User: The target is an ERCC4 domain-containing protein, possibly just one domain of it: MSVLFIDSREPKQVTSVVQRIAAYEGLRCHVTPLEYGDYATEHAVCERKTAEDLLASSKDGRLFRQLGHALAVDKEMMLLVTGTTEPVDALYGLIASVMVRYGFQVLHEQSEQAGLWIMVKWLKKCEQRAQGRPHKLAVEVLVAKLLGVPLNVAQHIVVQYKPRELFALVTQGAEELKQVPGVGKRRIEQMQARMEQWLRYY

The starting design is a 76-residue minibinder: SRRARRAARIVRRIFRVMRRAGFSREGALAALEFALMVAYGDTEEELLEFLEEKSGNFTPEQARALERVVRETFRE

Predicted starting complex, target first:
């Protein structure tokens, strides 16, 4: 039976709802301090933010520091955004930016309860998928996260380049990278931008 | 795999060290290159050699912290 870990700093009102949903889904709950995220299983983790917190944390830099930590997490990750806030255009733009620029899975649900239901089902499905195949963290997954590229692009990169060679090529924006399938001028710029994100937020 | 999980732990611990310390830009770049080497699964010996090579990019305290991450994680 999979266990759903709940961060001890989560509000009791939210924790109570999650515990009830988890019981319905056949997951046992354990409330404990978590190093990262608000809800976790063996193979998956979810960070929960209200729409209001998402915007506020983007303005003071906290959001981007948290997103920067996601690379070190060897689990499937989702950002759950609940509710809404003004200005909604800024909120929607930020959600899109998180997905496009940082490559995170984001669920935006105005209803907190619906969002929590989907989150628990998502955690359960991640565990079921892991049981159906060996859990592993391939080198390509780490490289994809470090460089901000899709997994298939990272697979081609890892075959072609050693790590120090790759680092030098990306840093320089070298034309040689274009020989990799899925890598053009835009992708090279994306890799450079991801590296600058690491530098700015750490 | 065990190697991949170790690499993920080392990368996580590298970023934790970076958060605590005022790394220079050169130091942060060296730490990112190091994290990429870890992701590829370089050996403990290769990782420690890199840290020695780049020792001028870190304070002595930063270098010791990164070295400790490698040595301790490979012993787990």
């Amino acid at each position: 039976m999979s266990v759903l870990f709940i961060d001890s700093r989560e509000p009791k009102q939210v924790t109570s709802v999650v515990q009830r949903i988890a019981a319905y889904e056949g997951l046992r709950c354990h409330v404990t301090p978590l190093e990262y995220g608000d809800y976790a299983t063996e193979h998956a983790v979810c960070e929960r933010k209200t729409a209001e917190d998402l915007l506020a944390s983007s303005k003071d830099g906290r959001l981007f520091r948290q997103l920067g930590h996601a690379l070190a997490v060897d689990k499937e990750m989702m950002l759950l955004v609940t509710g809404t806030t003004e200005p909604v255009d800024a909120l929607y733009g930020l959600i899109a930016s998180v997905m496009v620029r940082y490559g995170f899975q984001v669920l935006h649900e105005q209803s907190e309860q619906a969002g929590l239901w989907i989150m628990v089902k998502w955690l359960k499905k991640c565990e079921q998928r892991a049981q159906g195949r060996p859990h592993k963290l391939a080198v390509e997954v780490l490289v994809a996260k470090l460089l901000g590229v899709p997994l298939n692009v990272a697979q081609h990169i890892v075959v072609q380049y050693k790590p120090r060679e790759l680092f030098a090529l990306v840093t320089q924006g070298a034309e040689e990278l274009k020989q990799v399938p899925g890598v053009g001028k835009r992708r090279i710029e994306q890799m450079q931008a991801r590296m600058e994100q690491w530098l700015r937020y750490y | 795999s065990r190697r991949a999980r170790r690499a993920a732990r080392i990368v996580r611990r590298i970023f934790r060290v970076m958060r605590r310390a005022g790394f220079s830009r050169e130091g942060a770049l060296a730490a990112l290159e190091f994290a990429l080497m870890v992701a590829y699964g370089d050996t403990e010996e290769e990782l420690l050699e890199f840290l020695e090579e780049k020792s001028g990019n870190f304070t002595p305290e930063q270098a010791r912290a990164l070295e400790r991450v490698v040595r301790e994680t490979f012993r787990e």

How does it sit?

Expert: Every structure and binding effect here is computed, not measured. The binder's second helix lays L29, L32, L36, M37, A39 and Y40 against a largely hydrophobic target surface that includes L142, V143, P163, L166, F167, W198 and L199. From the first helix, F15 and R19 reach target Y202. Binder E33 and E53 form salt bridges with target R164, and binder R25 forms one with target E196. This design is the first baseline.

User: Binder E33 pairs with target R164 and rests against F167. Characterise the binding outcome of E33K.

Expert: Predicted binding is severely impaired, and the mutant has no reliable docked structure. Lysine puts a positive charge beside the arginine, probably turning attraction into repulsion.

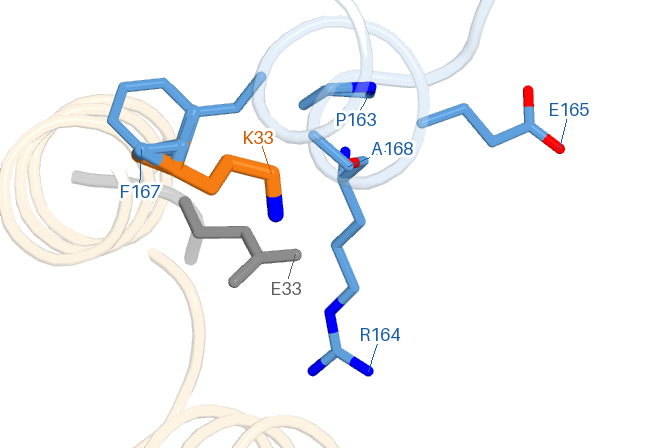
E33K near target R164 and F167, with the old side chain gray, the new one orange and target residues blue. In every panel, a dashed line is a polar contact in that particular model; only those that persist from model to model count as bonds in the text.

User: Binder L36, in the second helix, sits against target P163, L166 and F167. Does L36M weaken the interaction?

Expert: Yes, it is predicted to. Methionine keeps P163 and L166 and reaches target L146 and L147, but loses F167 as the binder shifts. Leucine's compact, branched shape seems to fit better.

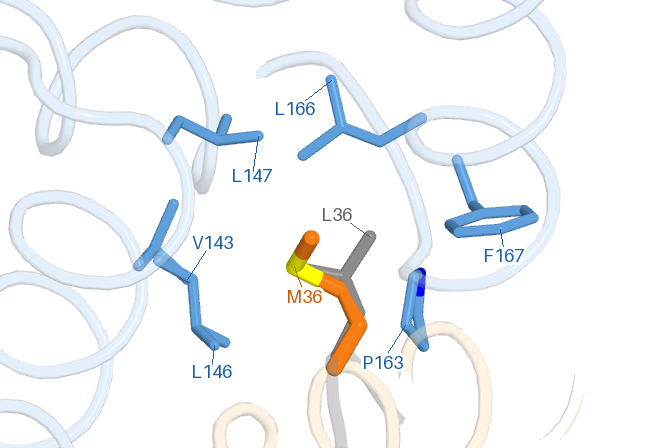
L36M with target L146, L147, P163, L166 and F167.

User: From the third helix, binder E53 makes a salt bridge to target R164. How's binding affected by E53Q?

Expert: Very negatively, in the prediction. Glutamine still hydrogen-bonds to R164 and is nearly the same shape as glutamate, so the negative charge is likely what matters.

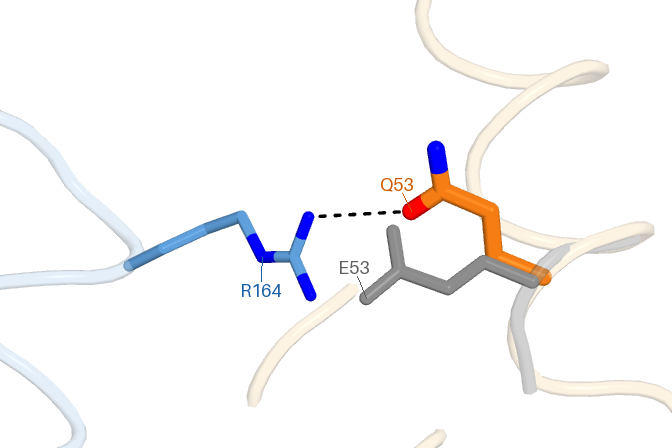
E53Q beside target R164.

User: Back to binder L36 and its contacts with target P163, L166 and F167. Would L36W be a step backward?

Expert: Yes, computed binding worsens sharply, and no dependable pose emerges. Tryptophan is probably too bulky for a spot where even methionine shifts the binder.

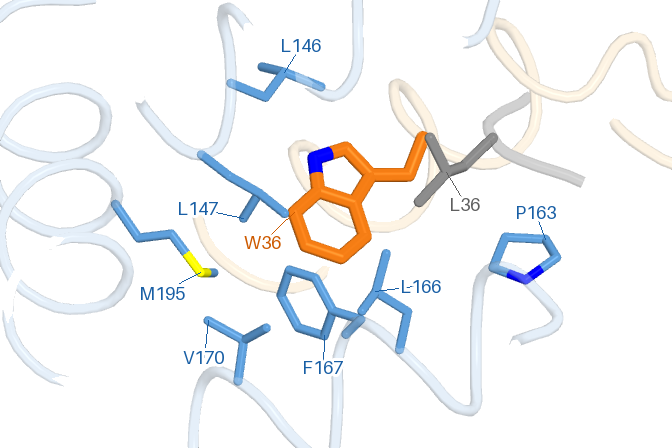
L36W among target L146, P163, L166 and F167.

User: Binder M37 lies against target P163 and R164. Give me a call on M37R: keep, cut, or indifferent?

Expert: Cut; predicted binding falls steeply, with no trustworthy placement. A second arginine would plausibly repel R164 and cover the proline less well than methionine does.

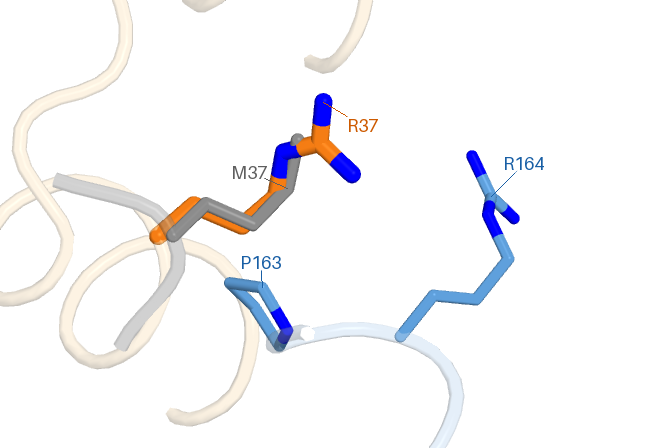
M37R next to target P163 and R164.

User: Binder Y40 touches target V139, V143, V158, K162, P163 and L166, and hydrogen-bonds to the backbone of Y161. Characterise the outcome of Y40V.

Expert: Binding is predicted to be greatly impaired, and the docking becomes uncertain. Valine is hydrophobic but probably too short to fill this pocket. Its branching near the backbone also suits helices poorly.

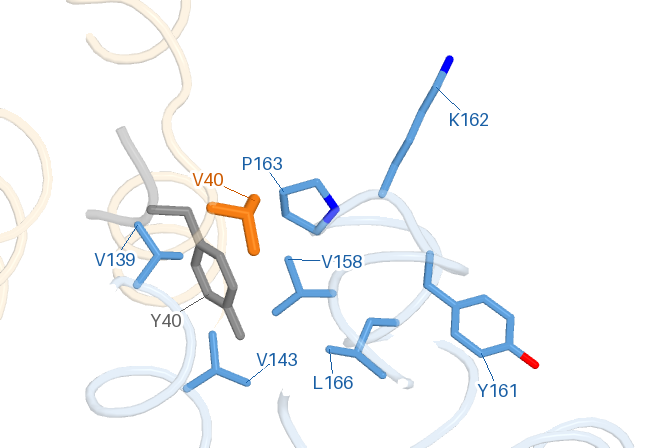
Y40V with target V139, V143, V158, Y161, P163 and L166.

User: Does Y40M, replacing the same tyrosine in that pocket, weaken the interaction?

Expert: No, the modelled interaction tightens, and this mutant becomes the baseline. Methionine keeps target V143, V158, P163 and L166, while giving up V139, K162 and the hydrogen bond. Binder A8 now meets target L142, and binder F15 meets target A72. A long, flexible, nonpolar chain may fill the pocket while letting the first helix settle closer.

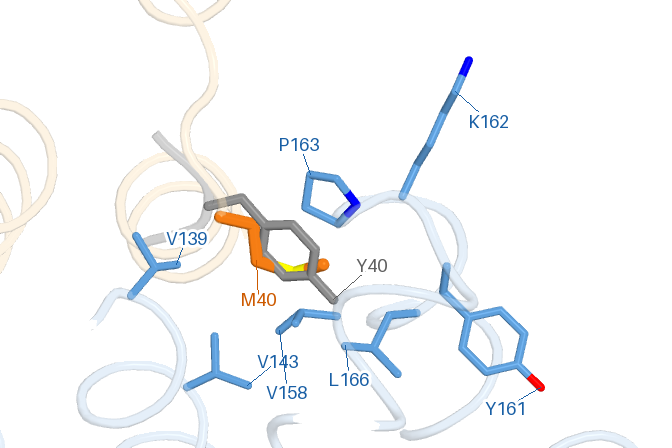
Y40M with target V143, V158, Y161, P163 and L166.

User: Binder D42, in a loop, only grazes target P163. How's binding affected by D42E?

Expert: It isn't, really, by the prediction. The longer glutamate rests on P163, but binder F15 loses target A72, so the changes may offset each other. The baseline keeps D42.

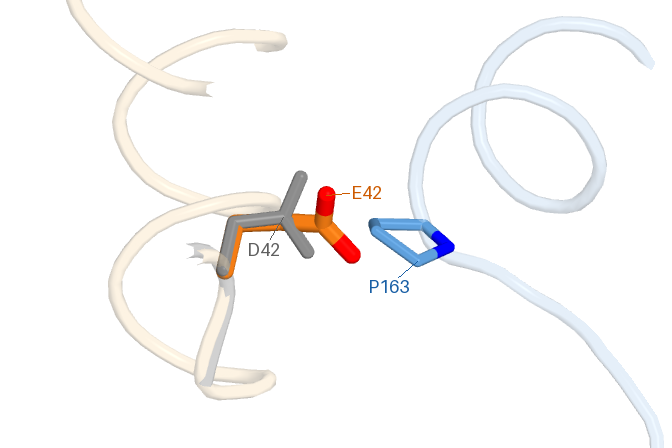
D42E beside target P163.

User: Binder M40 now nestles among target V143, V158, P163 and L166. Would M40W be a step backward?

Expert: Yes, a large one in predicted binding, with no convincing pose. The pocket accepts tyrosine, but tryptophan's rigid double ring is likely too wide.

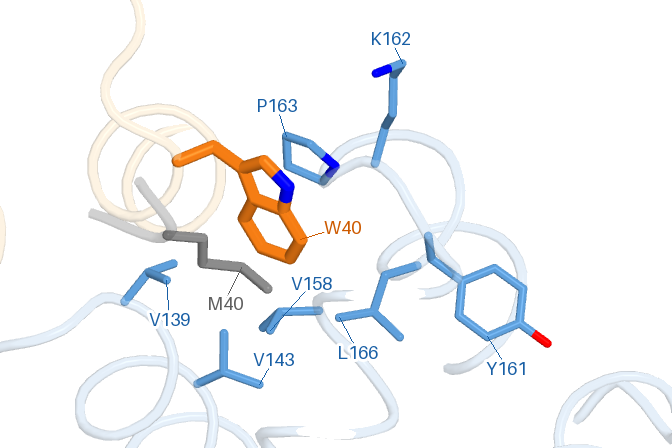
M40W with target V143, V158, P163 and L166.

User: For that same methionine and pocket, give me a call on M40Q.

Expert: Cut; computed binding is far worse, and the binder cannot be placed reliably. Glutamine has roughly methionine's reach, but burying its polar amide among nonpolar side chains is probably costly. Length alone seems insufficient.

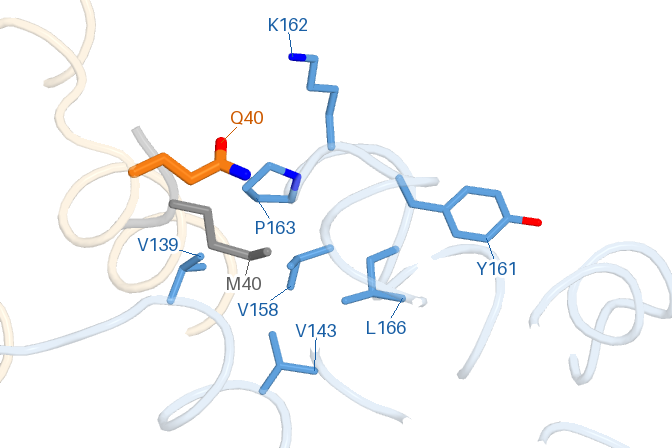
M40Q with target V143, V158, P163 and L166.

User: Binder A28, in the second helix, just brushes target L199. Characterise the outcome of A28G.

Expert: Predicted binding improves, so G28 joins M40 in the baseline. Glycine also only brushes L199, and binder R19 loses its packing against target H69. The contacts don't explain this gain.

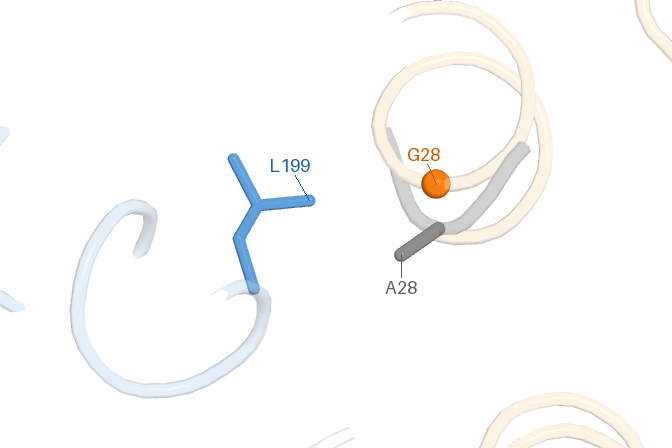
A28G near target L199.

User: Binder R9, in the first helix, has no lasting contact with the target. Does R9Q weaken the interaction?

Expert: Yes, the modelled interaction weakens. Glutamine makes no lasting contact either, yet the binder shifts. Losing a positive charge might matter at a distance, but the contacts offer no clear cause.

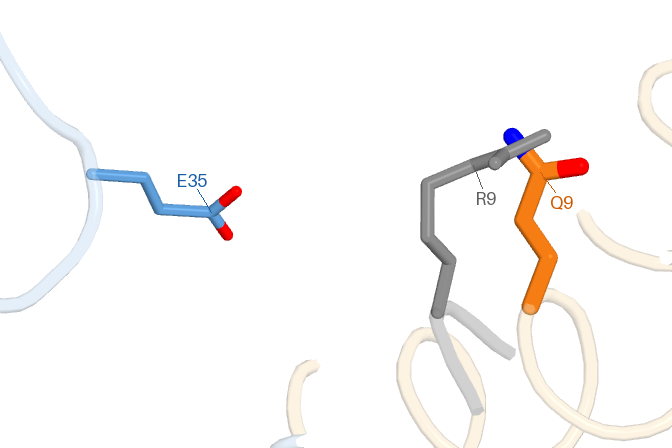
R9Q with target E35.

User: Binder L29 lies against target F167 and L199. How's binding affected by L29G?

Expert: Negatively, and by a wide predicted margin. Glycine hardly reaches either residue, and binder L32 loses F167 too, although binder E33 gains packing against target R164. Removing leucine likely leaves a hydrophobic gap and may loosen the helix, especially next to G28.

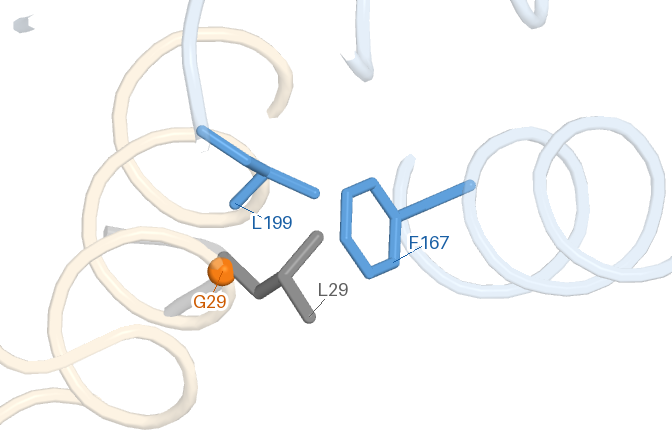
L29G with target F167 and L199, the old binder laid onto the new pose.

User: Binder A8 touches target L142, while binder E33 engages target R164 and F167. Would A8M+E33Y be a step backward?

Expert: Yes, predicted binding worsens greatly, leaving no credible pose. Tyrosine cannot make the salt bridge, and methionine may crowd L142, but this mutant doesn't separate the two effects.

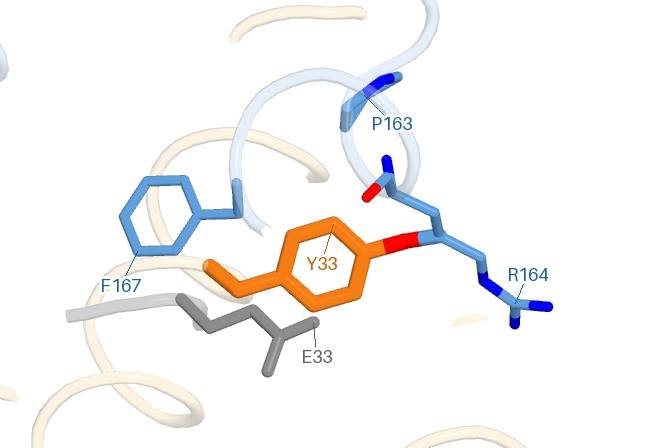
E33Y with target P163, R164 and F167.

User: Binder G28 scarcely reaches target L199, and binder D42 grazes target P163. Give me a call on G28L+D42E.

Expert: Keep; computed binding improves, and both mutations enter the baseline. L28 packs against target L199 and Y202, and E42 against P163. Binder F15 also gains target L71, and binder R19 hydrogen-bonds to target H69. D42E alone was neutral on an earlier baseline, so leucine's added hydrophobic contact is the likelier cause, though it isn't tested alone. Since glycine also beat alanine, position 28 follows no simple size rule.

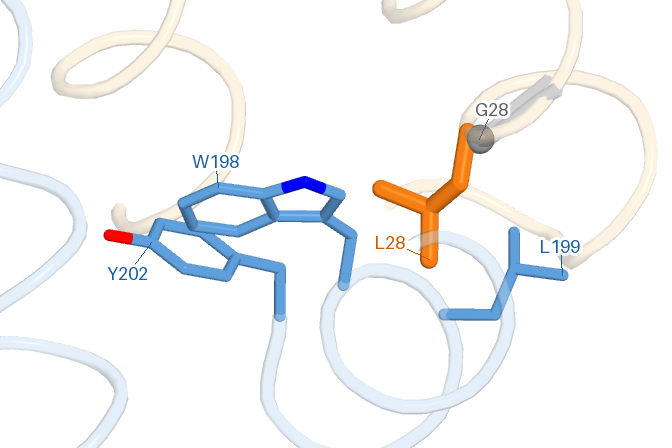
G28L with target W198, L199 and Y202.

User: Binder M18 rests on target Y202, and binder E33 still contacts target R164 and F167. Characterise the outcome of M18S+E33A.

Expert: Heavily impaired binding is predicted, without a settled pose. Small, polar serine would cover less of Y202, and alanine removes the salt bridge. Either loss, or both, could be responsible.

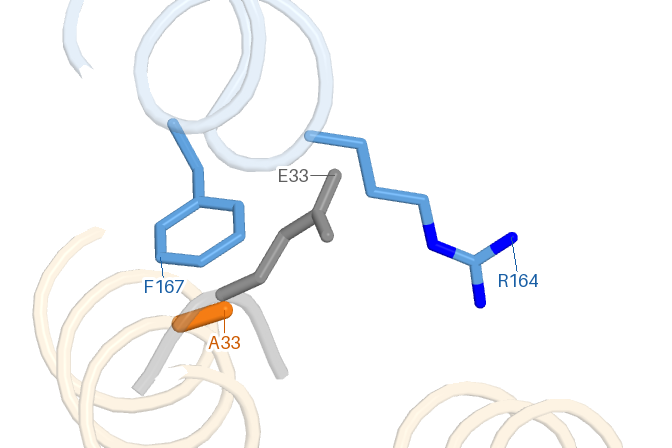
E33A with target R164 and F167.

User: Binder E33 and M37 both meet target R164, with E33 also on F167 and M37 on P163. Does E33V+M37F weaken the interaction?

Expert: Yes, drastically in the prediction, and the docking is unreliable. Valine drops the charge, and a rigid phenyl ring may fit poorly where methionine can bend. Neither mutation is isolated, though every mutant lacking E33 fares badly.

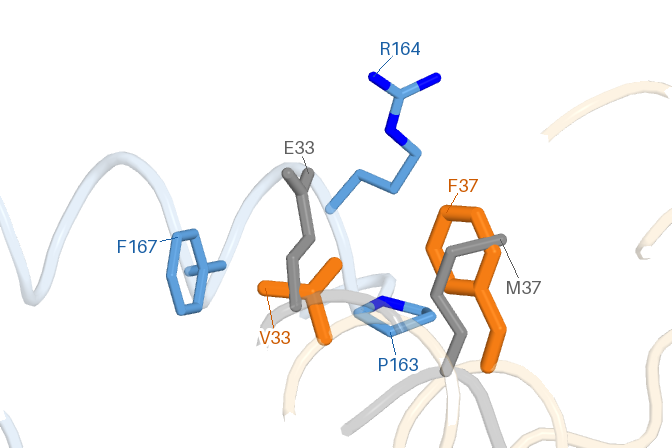
E33V+M37F with target P163, R164 and F167, the mutant laid onto the earlier design's pose.

User: Binder R25, in the second helix, forms a salt bridge with target E196. How's binding affected by R25E?

Expert: Negatively, according to the prediction. The bridge disappears, and glutamate only skims target L199. An acid near E196 probably replaces attraction with repulsion, so R25 stays.

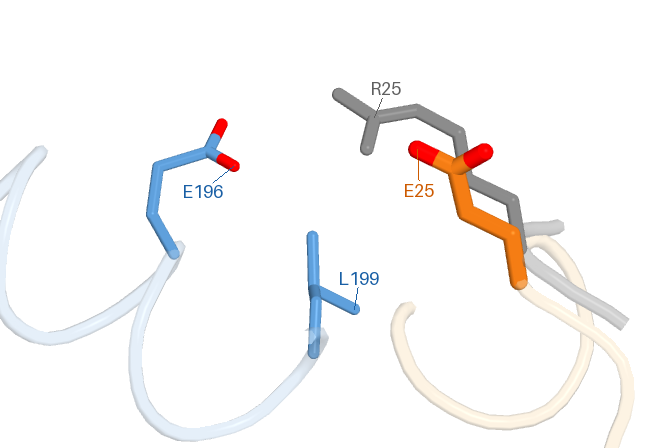
R25E with target E196 and L199.

User: Which design comes out best overall?

Expert: The one carrying A28L+Y40M+D42E relative to the start, with far better predicted binding and a confidently modelled interface: SRRARRAARIVRRIFRVMRRAGFSREGLLAALEFALMVAMGETEEELLEFLEEKSGNFTPEQARALERVVRETFRE

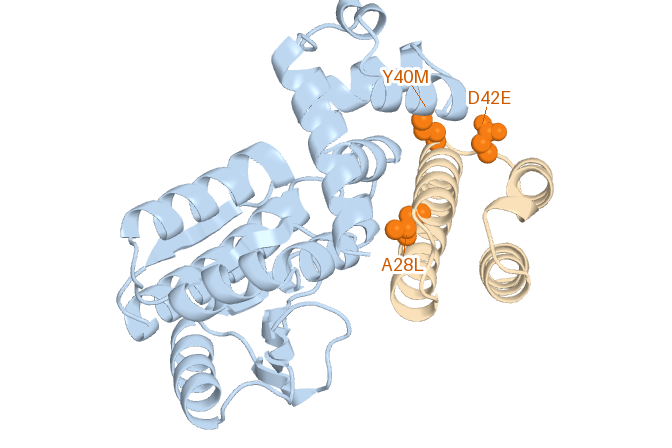
The whole final complex, with the target pale blue, the binder pale orange and side chains that differ from the start as orange spheres.

User: What does this target want from a binder?

Expert: The predictions favor a helix presenting well-fitted nonpolar side chains. Binder position 40 does best with methionine against target V143, V158, P163 and L166. Tyrosine is workable there, while short valine, polar glutamine and bulky tryptophan fare badly. Position 36 prefers leucine to methionine or tryptophan. Leucines at 28, 29 and 32 together cover target F167, W198, L199 and Y202, and stripping L29 to glycine is costly.

Around that core, the predictions favor complementary charges: glutamates at binder 33 and 53 for target R164, and arginine at 25 for target E196. Position 37 is best left as methionine, while 42 accepts either acid.

In the final model, the first helix adds F15, M18 and R19 against target Y202, and salt bridges from R12 and R16 to target E35, though none of these is tested alone. Binder R9 seems worth retaining despite having no steady contact.

The changes to avoid, by these predictions, are adding positive charge beside target R164, neutralising its partners, putting an acid opposite target E196, and overfilling or hollowing out the hydrophobic core.